# Editing a minibinder against a Labedella lipoprotein

The target is a lipoprotein from Labedella, possibly a single domain of it: MTSATTRTARTVAGLFAVTALLLTGCSGGQSTAEACAQLNSELEDASTELTSSISNMASDPEGAIAALETFQASFSETVDGITNEEIKDLGENTEDALADYIEATSDAVDDPENADSEALTDAIENFQTQTSAFNEACGS

Starting binder: QNQFRVLRRIAIILVLVAIYVAIRILRSKDKKDDDKDDDDDIEEFIEYVVELVEDFLDDEDDDDEDDAQEKAQKLFRLFLKIEELVKERKKHR

Predicted structure:
Amino acid sequence: MTSATTRTARTVAGLFAVTALLLTGCSGGQSTAEACAQLNSELEDASTELTSSISNMASDPEGAIAALETFQASFSETVDGITNEEIKDLGENTEDALADYIEATSDAVDDPENADSEALTDAIENFQTQTSAFNEACGS
Amino acid sequence: QNQFRVLRRIAIILVLVAIYVAIRILRSKDKKDDDKDDDDDIEEFIEYVVELVEDFLDDEDDDDEDDAQEKAQKLFRLFLKIEELVKERKKHR
């Protein structure tokens, strides 16, 4: 079934049909400001849980890694719920950087004598780069 | 103006975890050297860094955003200095 109701509005062909399409098309489901607010709101609780888990990292480094993986899952789900394409793309880039960070960090915790500290540095730099792009899109 | 405080918080947390991991790498190599004086300073530094994260996250509500960004940059530069030590110990081990 095509968008028969929308096509019917187009078939009525009044100025009204064009106006309705423009309003629907302009909204696109989510503005930049709405997407940024949604990410900030949905990740607030996850970031607080991560902070609590990290405070124990000296005694439980594997628990800290698990907390990072839990945050990663929350971040991925939040990005999946974003419909603004610009913000979703930035979120996906940040998600990729987070995945690289977690992999490098987990490897270093598992085998510190053979840890690739440059991989960890690179992941942090990439995450900061994506965060700056994200903040510019959302904060400016 | 504080539209993406969560990502800034996460960036700081990632850097703090990275600092801890780098220090743990250094401690792994110190097992061969058996030098306890450096270990005590490193443990105390880690606890100090963890307290800074907790204080930063508790105070985030009213803080100047530029100040928080500057703190994050200082922590990353500290991490890079520690990372340099990790690389130097690998070369000399």

Every structure described here, and every gain, loss or tie in binding, is a computed estimate rather than a measurement.

## Round 1: V17→I

Binder V17, in helix 1, rests against target I54, M57 and Y101. How is V17→I expected to compare with the starting design?

Binding is likely comparable, so the starting design remains the incumbent. Isoleucine keeps those neighbors and reaches target L68, while polar links to target E118 disappear elsewhere. The site seems to accept an extra methyl group without rewarding it.

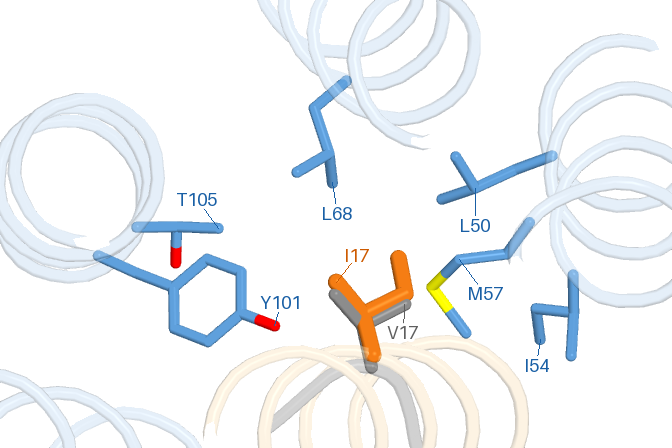
Binder V17→I, with the old side chain gray, the new one orange, and target residues including I54, M57, L68 and Y101 blue. Here and below, any dashes link polar atoms that lie close in one sampled model; the description keeps to bonds found in a majority of the models.

## Round 2: V53→F

Binder V53, in helix 2, has no lasting contact with the target. Does V53→F cost predicted affinity?

No, predicted affinity holds about level, and the incumbent stays. The ring only grazes target T51, I54 and S55, probably burying too little surface to matter.

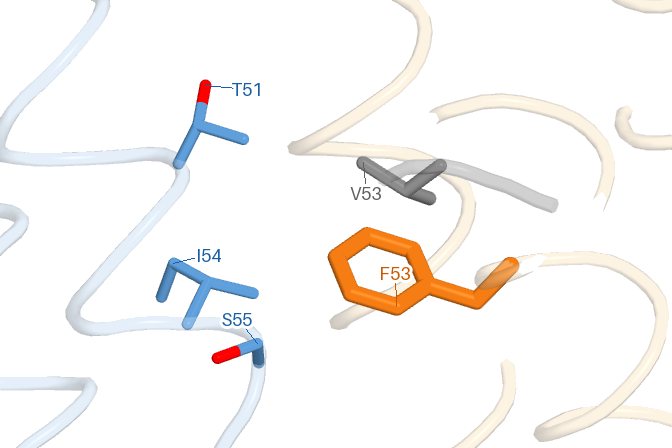
Binder V53→F near target T51, I54 and S55.

## Round 3: Q3→R + A11→M + V17→I

Binder loop residue Q3 touches target C138. In helix 1, A11 meets target F127, and V17 meets target I54, M57 and Y101. Would these edits make the design bind any differently?

Essentially no differently, by prediction, so none is kept. Binder R3 lets go of the target, M11 adds target I124 and Q128, and I17 adds target L68. The effects may be small or may cancel.

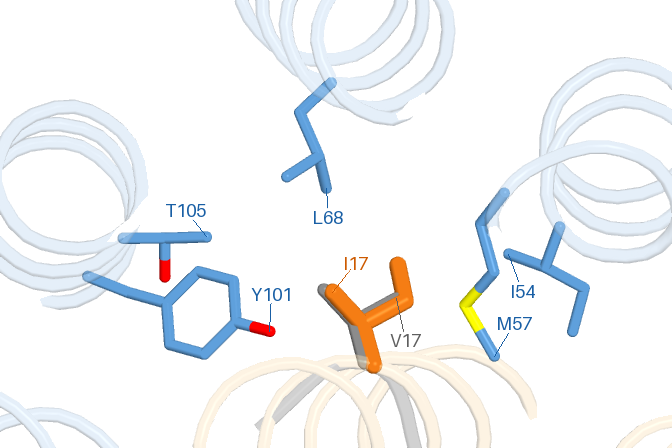
Binder V17→I among target I54, M57, L68 and Y101.

## Round 4: L14→K

Binder L14, in helix 1, nestles against target L98, Y101 and F127, with a backbone hydrogen bond to that tyrosine. Would L14→K bind better or worse than the incumbent?

Worse, the prediction says, and the edit is dropped. Lysine retains target F127 and hydrogen-bonds to target Q128, but leaves L98 and Y101. A polar bond apparently cannot repay the lost hydrophobic packing.

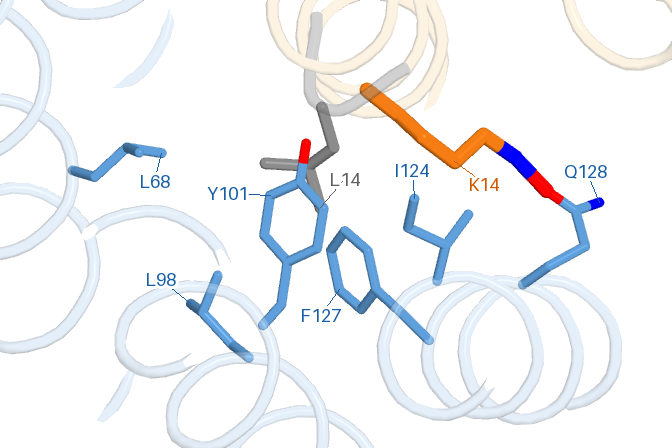
Binder L14→K with target L98, Y101, F127 and Q128.

## Round 5: I13→R

Binder I13, in helix 1, lies against target L50, T51 and I54. What is the net effect of I13→R?

A net gain in predicted binding makes this the incumbent. Arginine still touches target L50 and I54. Binder I10, L14 and L16 gain contacts with target L43, L50 and I54 respectively, although contacts with target S47 and a salt bridge to target E118 are lost. Arginine's long stem plausibly preserves packing while its charged tip stays near water.

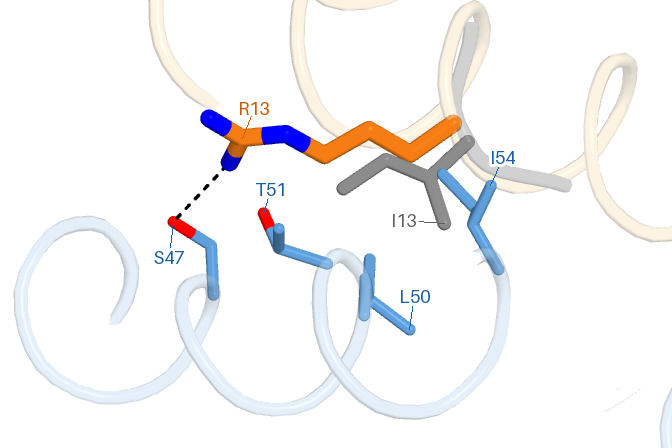
Binder I13→R beside target S47, L50, T51 and I54.

## Round 6: A18→V + Y20→L

In binder helix 1, A18 touches target L120, and Y20 leans on target I54 and M57. How should this pair of edits compare with the incumbent?

Binding is predicted to be severely impaired, and both are discarded. The variant has no reliable bound arrangement. Branched valine may crowd a tight spot, or the tyrosine ring may be missed; this round cannot separate the two.

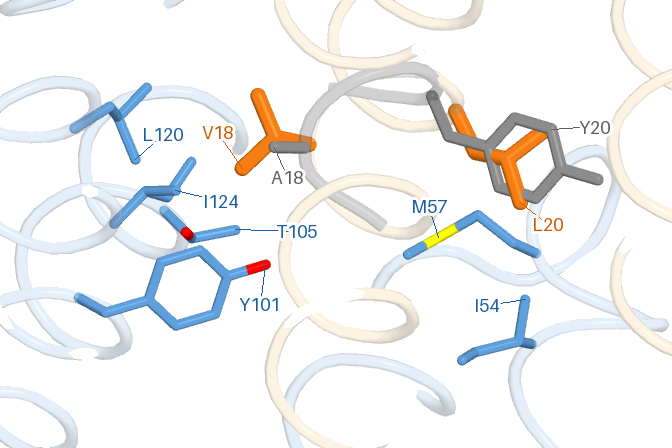
Binder A18→V + Y20→L with target I54, M57, Y101 and L120.

## Round 7: L7→R + A11→V

In binder helix 1, L7 contacts target F127, T131 and F134, and A11 also meets target F127. Do these edits cost predicted affinity?

Yes, predicted affinity falls steeply, and the incumbent stands. The binder cannot be placed with confidence. A charge among aromatic rings is a plausible cause, though valine's added bulk could contribute.

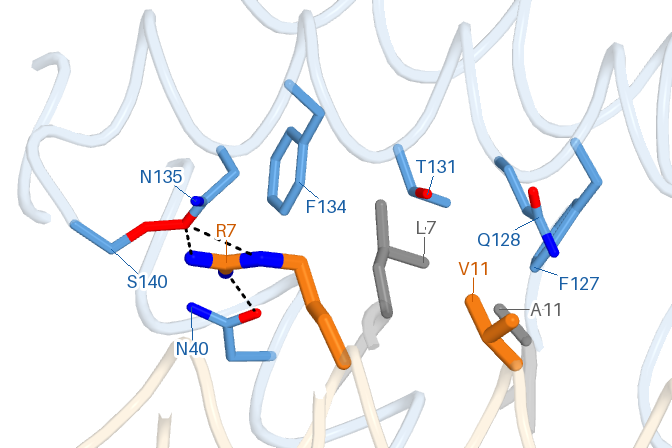
Binder L7→R + A11→V with target F127, T131 and F134.

## Round 8: Q1→N + L14→W

The binder's terminal Q1 brushes target G139, while its L14 sits among target L50, L98, Y101 and F127. Would these edits change how it binds?

Yes, it is predicted to bind far more weakly, so neither is kept. No dependable pose emerges. Tryptophan may be too large for the pocket, a likelier cause than the peripheral edit, though neither is tested alone.

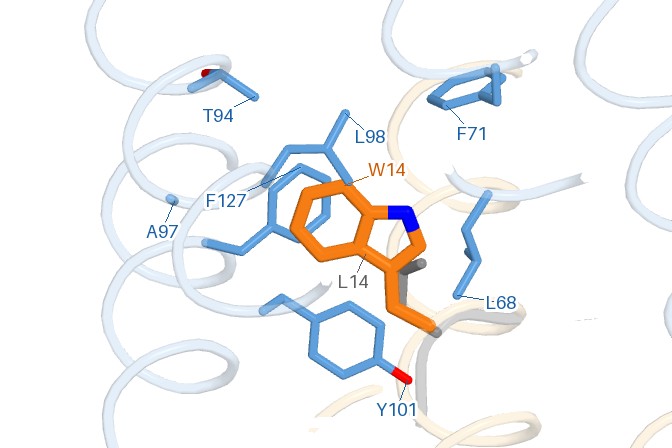
Binder L14→W with target L68, F71, L98, Y101 and F127.

## Round 9: V17→I

With R13 in place, binder V17 touches target S53, I54 and Y101. Would V17→I bind better or worse in this setting?

Neither: modelled binding is about the same, and the incumbent stays. Isoleucine again reaches target L68, and binder R13 gains a hydrogen bond to target T51. Added contacts need not mean a better design.

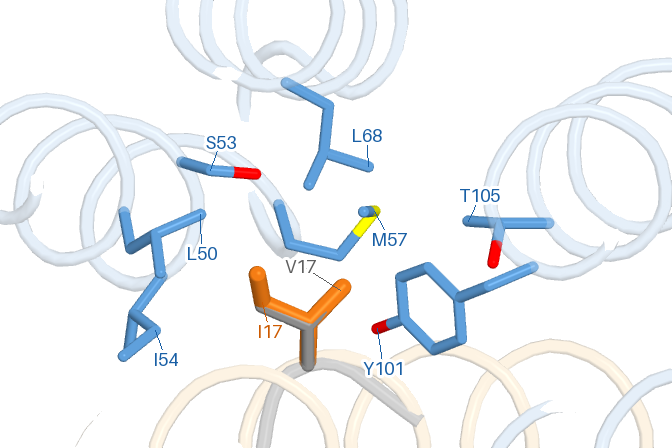
Binder V17→I beside target S53, I54, L68 and Y101.

## Round 10: L7→K + L57→T

Binder L7 lies against target F127, T131 and F134, while binder L57, in helix 2, skims target T51. What is the net effect of replacing both?

A large net loss in binding is predicted, and the pair is rejected. The bound position is too uncertain to show contacts. As in round 7, a charge at binder position 7 is the suspect, but a second edit again clouds the cause.

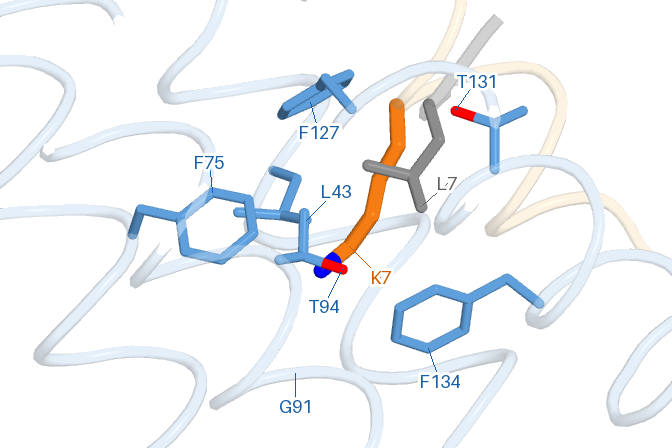
Binder L7→K, overlaid on the incumbent's pose, with target F75, F127 and F134.

## Round 11: F76→Q

Binder F76, in helix 3, covers target T121, I124 and E125. How is F76→Q expected to fare against the incumbent?

Predicted binding is impaired, so phenylalanine stays. Glutamine trades that packing for a hydrogen bond to target Q128, and binder I10 loses target L43 and L50. The broad ring seems more valuable here than a polar link.

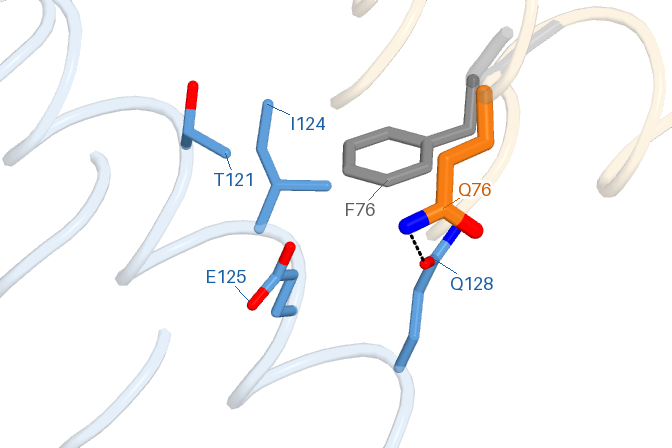
Binder F76→Q beside target T121, I124, E125 and Q128.

## Round 12: S28→I + F76→K

Binder S28, in helix 1, touches target P112, and binder F76 rests on target T121, I124 and E125. Do we lose predicted affinity with these edits?

Yes, computed affinity drops, and neither is carried forward. Binder I28 still touches target P112, while binder K76 swaps the ring's packing for a salt bridge to target E125. Round 11 suggests that losing the ring could be enough to explain this.

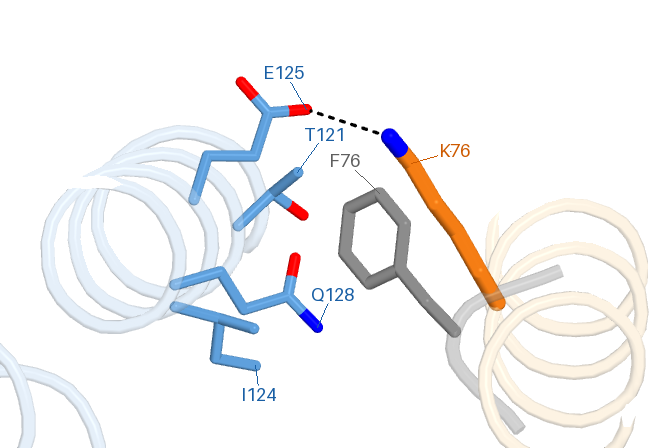
Binder F76→K with target T121, I124, E125 and Q128.

## Round 13: I10→T

Binder I10, in helix 1, fits among target L43, L50, F71 and F127. Would I10→T bind any differently from the incumbent?

Yes, more weakly by prediction, so isoleucine remains. Threonine keeps the target's phenylalanines but loses the leucines. It is probably too short and too polar for this oily cluster.

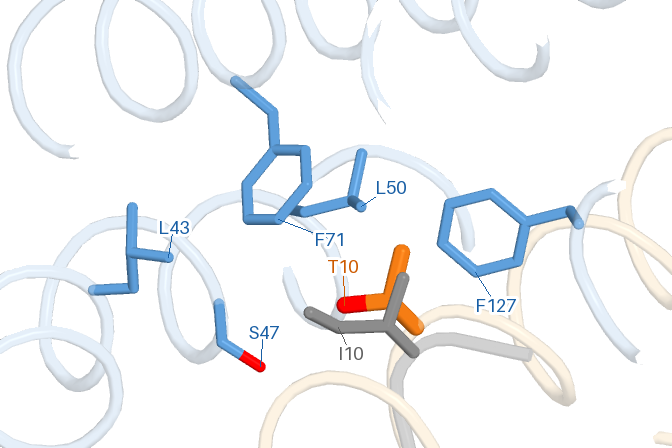
Binder I10→T among target L43, L50, F71 and F127.

## Round 14: L14→K + K29→R

Binder L14 contacts target L50, L98, Y101 and F127; farther along helix 1, K29 lightly meets target P112 and E113. Would this variant bind better or worse?

Far worse, according to the prediction, and the incumbent holds. No trustworthy pose is found. L14→K already hurts alone in round 4, making it the likely culprit, although the larger drop here is unexplained.

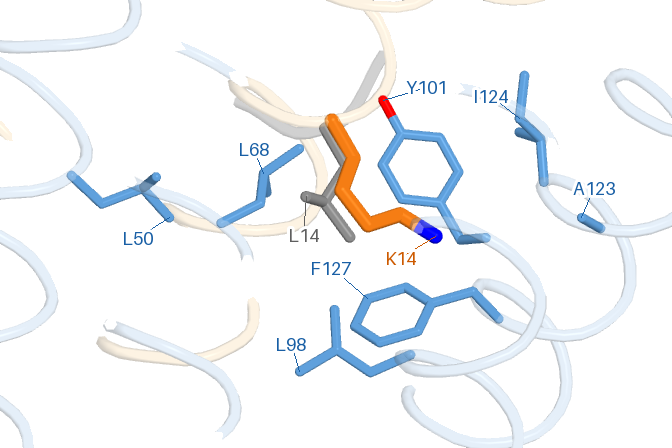
Binder L14→K with target L50, L98, Y101 and F127.

## Round 15: L7→M + V17→I + K87→E

Binder L7 touches target F127, T131 and F134, and binder V17 touches target S53, I54 and Y101. Binder K87, in helix 3, has no regular target partner. What is the net effect of all three edits?

Predicted binding shows a net gain, and this variant becomes the incumbent. Binder M7 additionally reaches target F75 and T94, I17 exchanges target Y101 for L68, and E87 grazes target S117. Binder R13 hydrogen-bonds to target T51, and binder K32 forms a salt bridge with target E113. Flexible, nonpolar methionine may fill its pocket more fully, but no single edit can claim the gain.

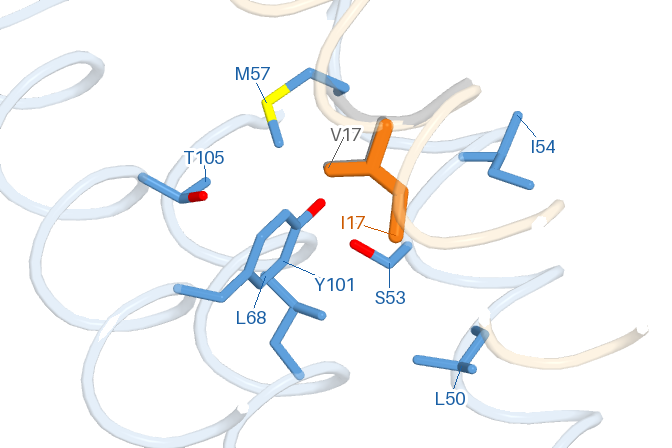
Binder V17→I among target S53, I54, L68 and Y101.

## Round 16: A18→T

Binder A18 sits against target L120. What is the expected outcome of A18→T relative to the incumbent?

Binding is expected to suffer, so alanine stays. Threonine keeps that contact and hydrogen-bonds to target Y101, but binder F79 loses target L120 and I124. The branched side chain may disturb neighboring packing, which would also fit round 6.

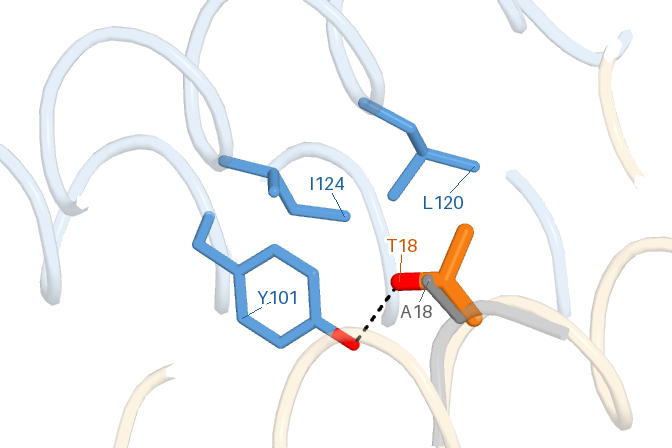
Binder A18→T beside target Y101, L120 and I124.

## Round 17: I25→N + K29→V

Late in binder helix 1, I25 touches target P112 and A115, and K29 hydrogen-bonds to the backbone of target E113. Does replacing both cost predicted affinity?

No, predicted affinity rises, giving a new incumbent. Binder N25 keeps only target P112, binder V29 makes no lasting contact, and binder R93 gains a salt bridge to target E113. That bridge may help, but the edited residues' own contacts do not explain the gain.

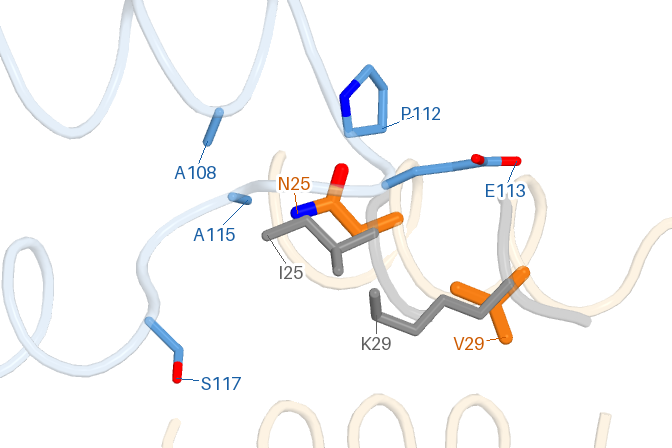
Binder I25→N + K29→V near target P112, E113 and A115.

## Round 18: V6→L + I46→E + E83→K

Binder V6, in helix 1, contacts target N40, L43 and E44. Binder I46, in helix 2, has no steady target partner, and E83, in helix 3, touches target S117. Would these edits alter binding?

Hardly, by prediction, so the incumbent is retained. Binder L6 gains target L39 but loses target E44 and a backbone hydrogen bond to target N40. Binder E46 stays uninvolved, and K83 adds a salt bridge to target E118. The gains and losses may balance.

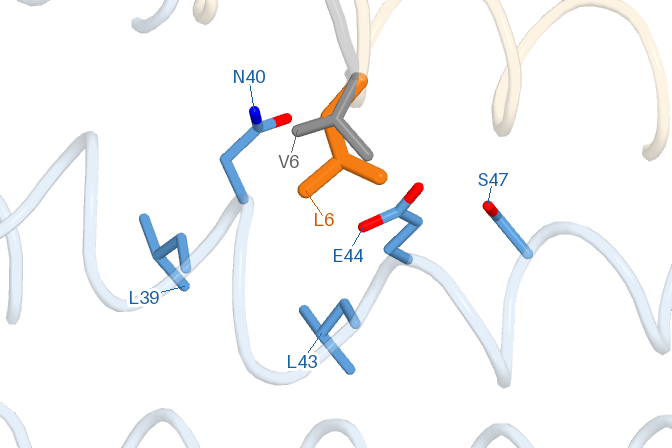
Binder V6→L beside target L39, N40, L43 and E44.

## Round 19: L14→R + I17→M + R24→Q

Along binder helix 1, L14 meets target L98, Y101 and F127; I17 meets target S53, I54 and L68; and R24 meets target M57 and P61. Would this variant bind better or worse?

Much worse, the prediction indicates, and all three edits are dropped. Its placement on the target is unresolved. Charge at binder position 14 is again a likely cause, though the other edits may contribute.

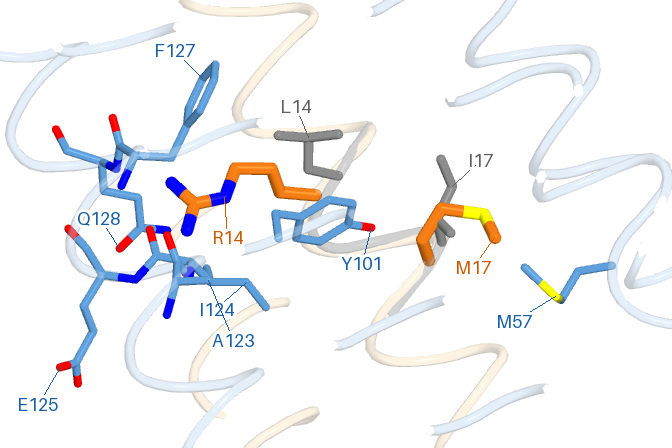
Binder L14→R + I17→M, overlaid on the incumbent's pose, with target M57, Y101, I124 and F127.

## The resulting design

The overall best is the round 17 design, carrying L7→M + I13→R + V17→I + I25→N + K29→V + K87→E. It is predicted to bind far better than the start, with a confidently modelled interface.

Final sequence: QNQFRVMRRIAIRLVLIAIYVAIRNLRSVDKKDDDKDDDDDIEEFIEYVVELVEDFLDDEDDDDEDDAQEKAQKLFRLFLKIEELVEERKKHR

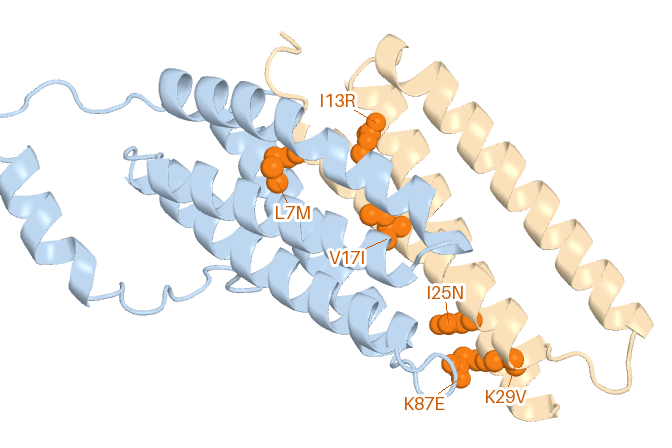
The whole final complex, with the target pale blue, the binder pale orange and side chains that differ from the start as orange spheres.

## What this target wants

The predictions favor a hydrophobic face on binder helix 1. Position 7 suits methionine or leucine against target F127 and F134, position 10 suits isoleucine against target L43, L50 and F71, and position 14 suits leucine against target L98, Y101 and F127. Position 17 accepts valine or isoleucine, while position 18 does best as small alanine. Alongside this face, arginine is preferred to isoleucine at position 13, and helix 3 contributes phenylalanines at 76 and 79 against target I124, though only 76 is tested. Binder N25 and V29 are favored as a pair.

The predictions argue against positive charge at binder position 14 and probably 7, threonine at 10 or 18, and probably a bulky ring at 14. They also discourage trading nonpolar packing at 14 or 76 for a hydrogen bond or salt bridge.